# Antibody variants against *Vulcanisaeta* 7-cyano-7-deazaguanine reductase

The target is 7-cyano-7-deazaguanine reductase from *Vulcanisaeta*: MIKSIVAKPVDRVELETGFTAICPIDGSVDNYSLRIMYRPRCSSDECTYVELSSLREFLDSFRNKAVYHEDVLNEIMNEIIEAANPSELTIILISEYKGIKYVIERKLNMPDY

The starting antibody Fv, with its heavy chain (HC) and light chain (LC) each numbered sequentially, is: VH: QVQLVQSGAEVKKPGASVKVSCKASGYTHTAYPIHWVRQAPGQGLEWMGYIYMALGATKYAQNFQDRVTMTRDTSISTAYMELSRLRSDDTAVYYCAREDYKDYSRAFAYWGQGTTVTVSS VL: DIVMSQSPSSLSASVGDRVTITCKSSQSILFSDFGKYDLAWYQQKPGKSPKLLIYWASSRASGVPDRFSGSGSGTDFTLTISSLQPEDFATYYCQQTYSGVTFGQGTKLEIK

Predicted starting complex, target first:
Amino acid sequence: MIKSIVAKPVDRVELETGFTAICPIDGSVDNYSLRIMYRPRCSSDECTYVELSSLREFLDSFRNKAVYHEDVLNEIMNEIIEAANPSELTIILISEYKGIKYVIERKLNMPDY
Amino acid sequence: QVQLVQSGAEVKKPGASVKVSCKASGYTHTAYPIHWVRQAPGQGLEWMGYIYMALGATKYAQNFQDRVTMTRDTSISTAYMELSRLRSDDTAVYYCAREDYKDYSRAFAYWGQGTTVTVSS
Amino acid sequence: DIVMSQSPSSLSASVGDRVTITCKSSQSILFSDFGKYDLAWYQQKPGKSPKLLIYWASSRASGVPDRFSGSGSGTDFTLTISSLQPEDFATYYCQQTYSGVTFGQGTKLEIK
């Protein structure tokens, strides 16, 4: 479960990391590179951010999970939005399957109510 | 699973204030708001505002802006709505509500049981 | 503020009838990033909290019977109950959360 923290404002956060999962087609290990870019949701002097330790734990939970690339991206995006409610979010997921480089991206703009 | 439990009914005189509590239990997303909605007898639903549990930031509906205060205590997962300078037309059931966040929806999937506030002389 | 206008304000119907309730928004409520309208429908019985029926205009909430369906586009939305049951007599509200939060005035569905 991804958690959030409250801290002083920055304009934009960028996170780069990796994790593994299982290919549902043939059971092989998929190695993912992940880039997360977001504008935090803010009050006048504080913002909500993704807590890094819980993000690491969440990504590591995929190790033995059989998931498609597109489903993994959306599952990660859902968890980040759920945890931190960013005003803008872009996720880029990079993998390679049998020599084919696979780069997928999802962007969301989550305006105020 | 997710449950919102509100404080009990209140009887108040005109000019007084009332403070209603809403305790969230189960899995909760503190970066998302708790909303407050009221309903006068025989009337529709009227949104009053929200508070973010994590940030404490608020937004109030225009017609409540000068009389409502929303606060929270994160240590006990409880949101509060205080309405001051009560009038008889503030007699209503006051609900807290929140989204379940399914499919990025902002719809209010969880509602408290409601708190009846009666304002009479 | 986005005004949500429901019609009719009240409706009498019999068990087994098909019922349609409409809701109009005063401006667009389309989240372009999702390609979906930020419109919800709620059911409320006397003395009870509202219950979410439909979100994103047409998605049925968990545990809601198949006889409830939502549709619409632009600024015009409908809630349909395909075969009215005794437990469906209630007041129904539409809601937008695209810009601020506003509810329709409600539609009271009564047994004929």

Every structure and every statement about binding here comes from computation, not experiment.

## 1. HC His29Tyr

HC His29, in CDR-H1, lies against the helical target residue Glu82 and hydrogen-bonds to it. With tyrosine in its place, predicted binding is essentially unchanged, and the starting design remains the incumbent. The tyrosine makes no lasting contact with the target, which suggests that the histidine contributes little in this starting design.

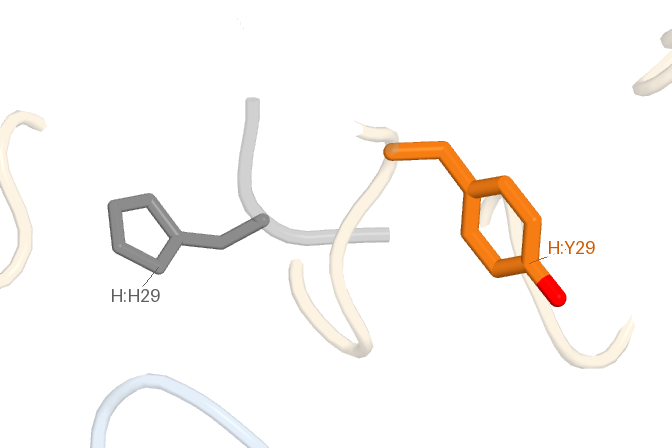
HC His29Tyr, with the earlier binder overlaid on the new pose, the old side chain in gray and the new in orange; target residues, blue in other close-ups, are too distant to appear. These views use one predicted model apiece and draw its polar contacts as dashes; a bond that most other predictions lack is treated as absent in the text.

## 2. HC Pro33Asp

Aspartate replaces HC Pro33, a CDR-H1 residue that rests against target Tyr113. Predicted binding is greatly improved, and the variant becomes the incumbent.

HC Asp33 forms a salt bridge with target Arg41 and a hydrogen bond with Tyr113. Nearby, HC Tyr52 gains packing and a hydrogen bond with target Thr48, and HC His29 reaches target Ala83, although HC Tyr32 loses its hold on target Ile81 and Glu82. The likeliest source of the gain is the pairing of a carboxylate with the positively charged arginine, an interaction that proline cannot offer.

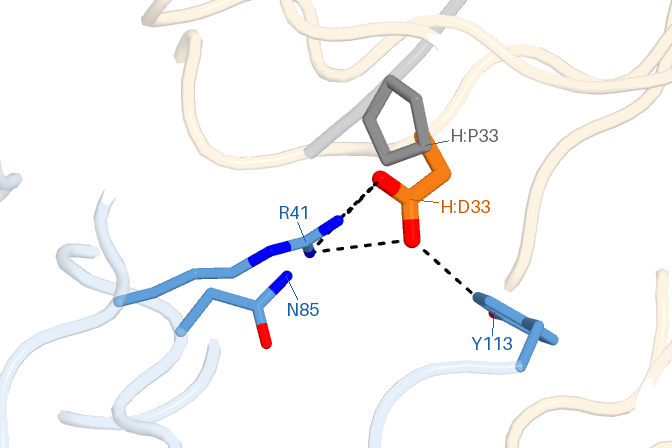
HC Pro33Asp with target Arg41, Asn85 and Tyr113.

## 3. HC Leu55Phe

HC Leu55, in CDR-H2, nestles among target Val6, Cys42, Ser43, Glu46, Cys47 and Thr48. The variant with phenylalanine here scores below the incumbent and is set aside.

The ring keeps most of these neighbors and adds target Arg41, but no longer reaches Thr48. HC Tyr52 also loses its packing against target Thr48 and its hydrogen bond to the Ala84 backbone. Both side chains are hydrophobic, so shape is the probable difficulty: a broad, rigid ring may fit this surface less well than leucine.

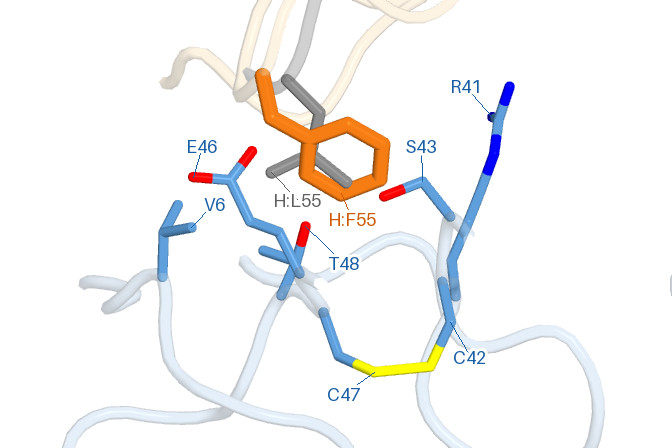
HC Leu55Phe among target Val6, Arg41, Cys42, Ser43, Glu46, Cys47 and Thr48.

## 4. LC Asp38Leu

LC Asp38, in CDR-L1, has no persistent partner on the target, and this edit turns it into leucine. The variant outperforms the incumbent in silico, so LC Leu38 is carried forward with HC Asp33.

The leucine packs against target Met110, whose nonpolar side chain plausibly prefers a hydrocarbon neighbor to a carboxylate. Changes elsewhere may also matter. HC Lys102 gains a salt bridge with target Glu82, and HC Ala57 and Lys59 settle against target Ser43 and Tyr113, respectively. Hydrogen bonds from HC Tyr101 to target Asn85 and from HC Tyr104 to target Asn74 disappear, as does the packing of LC Thr97 against target Tyr113.

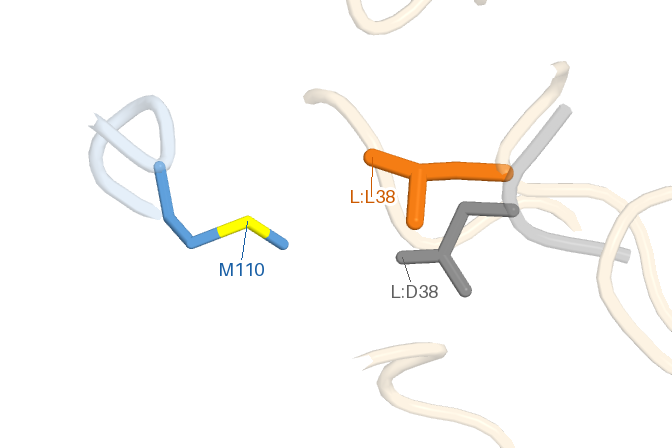
LC Asp38Leu beside target Met110.

## 5. HC Leu55Phe with LC Leu38

Phenylalanine again replaces HC Leu55, which in the current incumbent still touches target Val6, Cys42, Ser43 and Glu46 through Thr48. Predicted binding is weaker, and leucine stays.

Once more the ring fails to contact target Thr48, and this time HC Ala57 parts from target Ser43. The same outcome in two backgrounds supports the inference that the mismatch is local.

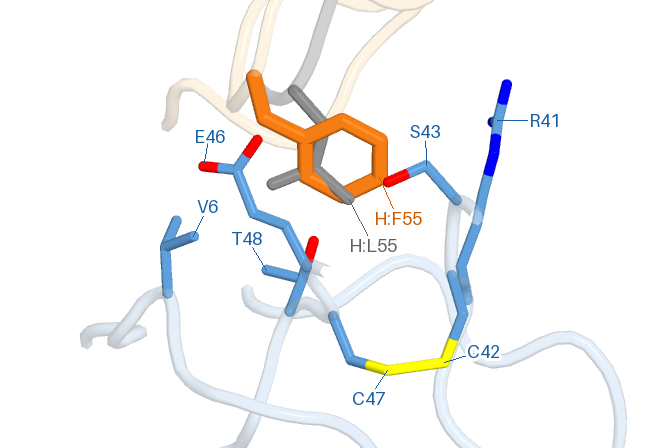
HC Leu55Phe in the LC Leu38 background, with target Val6, Arg41 through Ser43 and Glu46 through Thr48.

## 6. HC His29Val

HC His29 now lies against target Met1, Glu82 and Ala83, and this trial substitutes valine. The variant ranks far lower and is not retained.

Valine holds no stable target contact, and its CDR-H1 neighbors also let go: HC Thr28 loses target Met1, while HC Ala31 loses target Ala84 and its backbone hydrogen bond with target Asn85. New hydrogen bonds from HC Tyr32 to target Glu82 and from HC Tyr101 to target Asn85 evidently do not compensate. Tyrosine at position 29 also lost contact, yet without penalty, so the cost here may reflect the changed background or a β-branched side chain disturbing the loop.

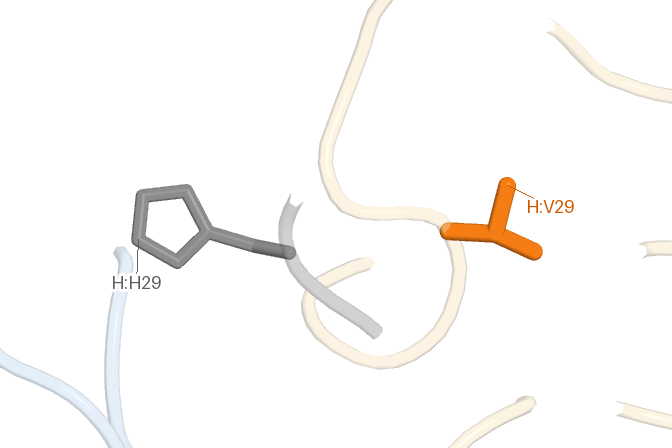
HC His29Val, with the earlier binder overlaid on the new pose and no target residue near enough to draw.

## 7. HC Tyr50Val

The edit shrinks HC Tyr50, a CDR-H2 residue adjoining target Tyr113, to valine. Predicted binding stays about level, and the incumbent keeps its tyrosine. Valine still touches target Tyr113, so a modest nonpolar surface appears sufficient here.

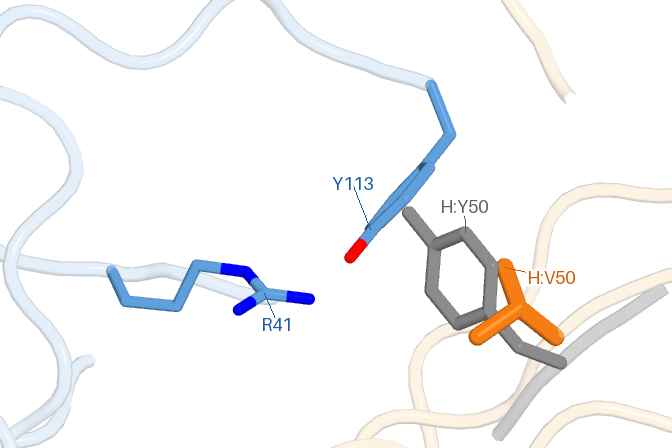
HC Tyr50Val with target Arg41 and Tyr113.

## 8. HC Tyr52Trp

HC Tyr52, in CDR-H2, packs against target Arg41, Thr48 and Asn85 and hydrogen-bonds to Thr48 and the Ala84 backbone. With tryptophan substituted, the design underperforms in silico, and the edit is dropped.

The indole contacts target Arg41, Cys42 and Thr48 but reproduces none of the hydrogen bonding. HC Leu55 also loses target Cys42, and HC Ala57 loses target Ser43. Tyrosine probably suits this position because it combines a well-placed hydroxyl with a ring small enough to leave its neighbors undisturbed.

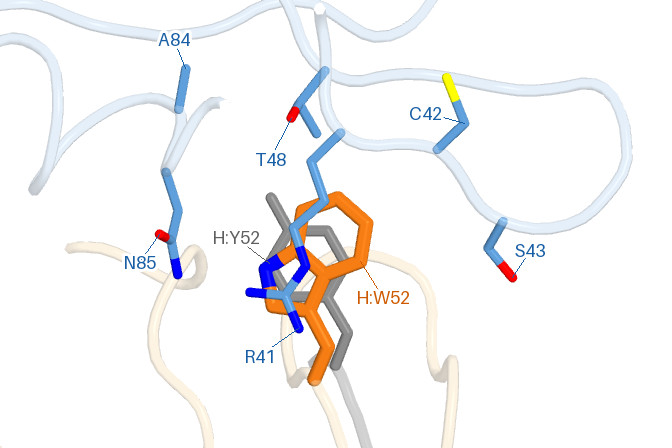
HC Tyr52Trp with target Arg41, Cys42, Ser43, Thr48, Ala84 and Asn85.

## 9. LC Thr97Trp

Tryptophan replaces LC Thr97, a CDR-L3 residue that only grazes target Tyr113. Predicted binding is reduced, so threonine is kept.

The tryptophan does pack against target Tyr113, and LC Asp33 and Leu38 add contacts with target Asn109 and Pro111, respectively. However, HC Glu99 loses its hydrogen bond to target Tyr113, HC Arg106 its bond to the target Pro111 backbone, and HC Lys102 its salt bridge with target Glu82. The extra bulk seems to gain packing at the expense of more valuable polar interactions.

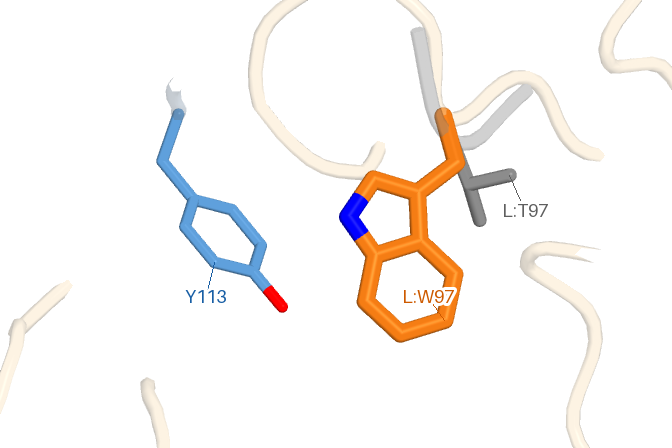
LC Thr97Trp beside target Tyr113.

## 10. HC His29Arg

HC His29, still in contact with target Met1, Glu82 and Ala83, is changed to arginine. This variant scores above the incumbent and replaces it.

Arginine preserves that packing, forms salt bridges with target Glu79 and Glu82, and hydrogen-bonds to the backbone of target Ile2. HC Tyr27 gains a hydrogen bond to target Glu82 and HC Tyr101 a backbone hydrogen bond to target Asn78, while HC Thr28 leaves target Met1. The glutamates lie about one helical turn apart, and a long, positively charged side chain able to reach both is the likely advantage.

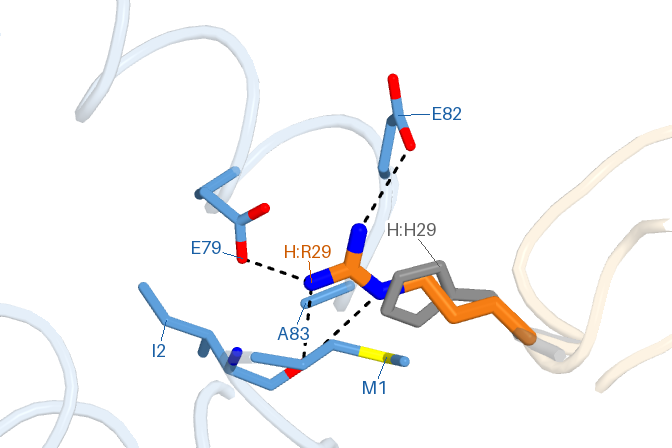
HC His29Arg with target Met1, Ile2, Glu79, Glu82 and Ala83.

## 11. HC Arg29Thr

Threonine replaces HC Arg29, which spans the target's N-terminal residues and the Glu79 and Glu82 pair. Predicted binding is much weaker, and arginine is retained.

Short and uncharged, threonine finds no stable partner. The hydrogen bonds just gained by HC Tyr27 and Tyr101 vanish, and HC Ala31 leaves target Ala84, although HC Ala31 and Tyr101 now touch target Glu82. Losing the salt bridges probably explains much of the decline, and the resemblance to valine suggests that β-branching may add to it.

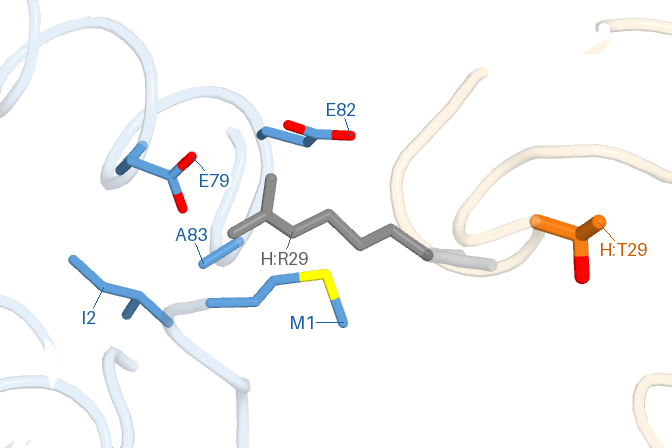
HC Arg29Thr with target Met1, Ile2, Glu79, Glu82 and Ala83.

## 12. LC Gly100Tyr

LC Gly100, in CDR-L3, makes only marginal contact with target Tyr113 and is changed to tyrosine. The variant ranks about level with the incumbent and is not adopted. The contact remains marginal despite the ring, so the added bulk apparently neither helps nor obstructs.

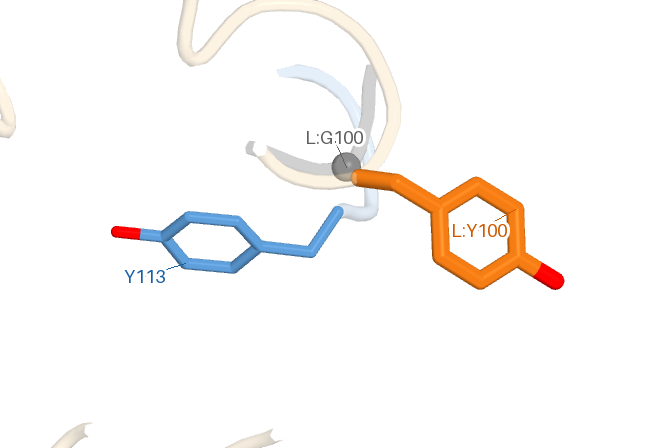
LC Gly100Tyr with target Tyr113.

## 13. HC Arg106Glu

HC Arg106, in CDR-H3, lies against target Met110 and Tyr113 and hydrogen-bonds to the Pro111 backbone. Glutamate reverses its charge. The variant scores far below the incumbent and is discarded.

The modelled antibody adopts a different pose, in which HC Glu106 forms a salt bridge with target Arg63, outside the incumbent's site. A carboxylate cannot donate a hydrogen bond to a backbone carbonyl as arginine can, which may weaken the predicted grip on the target's C-terminal loop. Because the pose changes, the loss cannot be assigned to any single contact.

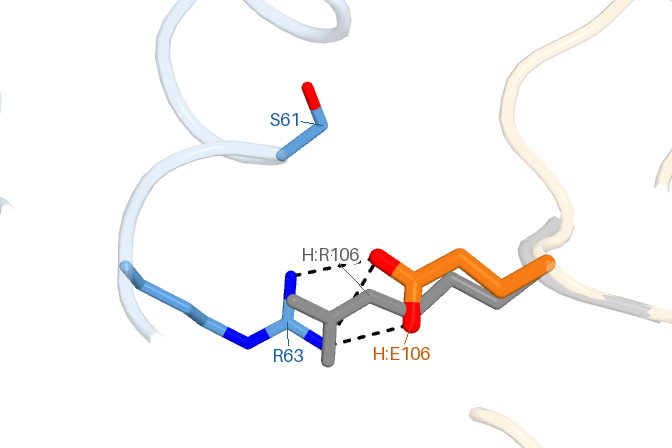
HC Arg106Glu with target Ser61 and Arg63, the earlier binder overlaid on the new pose.

## 14. HC His35Phe

Phenylalanine replaces HC His35, a CDR-H1 residue that flanks target Tyr113. There is no appreciable change in predicted binding, and histidine stays. The new ring also contacts target Tyr113, suggesting that packing matters more here than histidine's polarity.

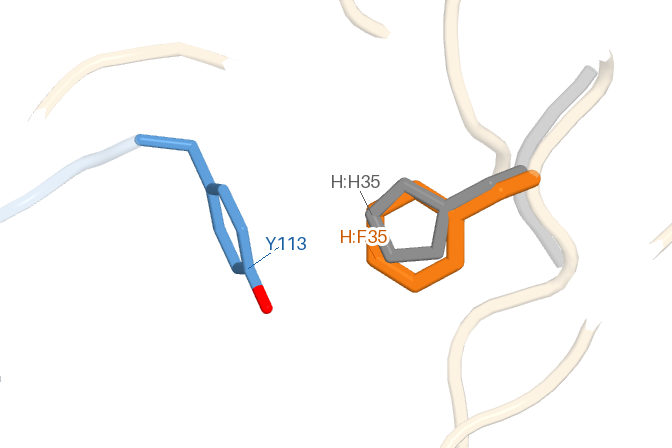
HC His35Phe beside target Tyr113.

## The highest-ranked design

The best design carries HC Pro33Asp, LC Asp38Leu and HC His29Arg. It ranks far higher than the start, and its interface is predicted with confidence.

Its sequence is: VH: QVQLVQSGAEVKKPGASVKVSCKASGYTRTAYDIHWVRQAPGQGLEWMGYIYMALGATKYAQNFQDRVTMTRDTSISTAYMELSRLRSDDTAVYYCAREDYKDYSRAFAYWGQGTTVTVSS VL: DIVMSQSPSSLSASVGDRVTITCKSSQSILFSDFGKYLLAWYQQKPGKSPKLLIYWASSRASGVPDRFSGSGSGTDFTLTISSLQPEDFATYYCQQTYSGVTFGQGTKLEIK

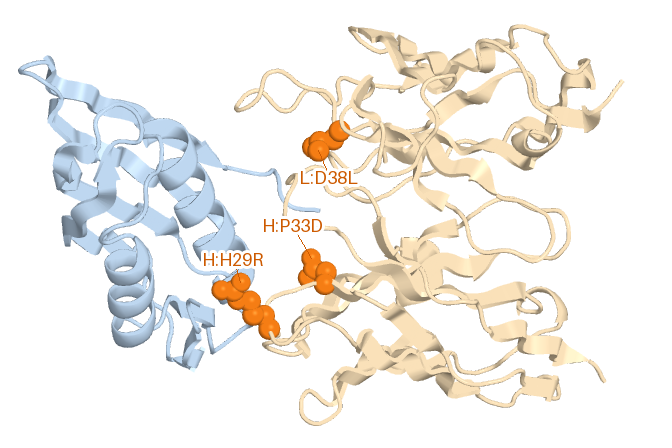
The whole final complex, with the target in pale blue, the binder in pale orange and the side chains that differ from the start as orange spheres.

## What the predictions favor

The predictions favor complementary charges in CDR-H1: aspartate at HC 33 facing target Arg41, and arginine at HC 29 reaching target Glu79 and Glu82. In CDR-H2, they favor a hydrogen-bonding tyrosine at HC 52 and a compact leucine at HC 55, both beside target Thr48.

The target's C-terminal loop appears to need nonpolar packing together with hydrogen bonds. Leucine at LC 38 suits target Met110, and arginine at HC 106 engages target Met110, Pro111 and Tyr113. Other positions around target Tyr113 are more permissive, with HC Val50, HC Phe35 and LC Tyr100 each tolerated without benefit.

The predictions disfavor short β-branched residues at HC 29, charge reversal at HC 106, and bulkier aromatic replacements at HC 52, HC 55 and LC 97, where new packing comes with the loss of existing contacts.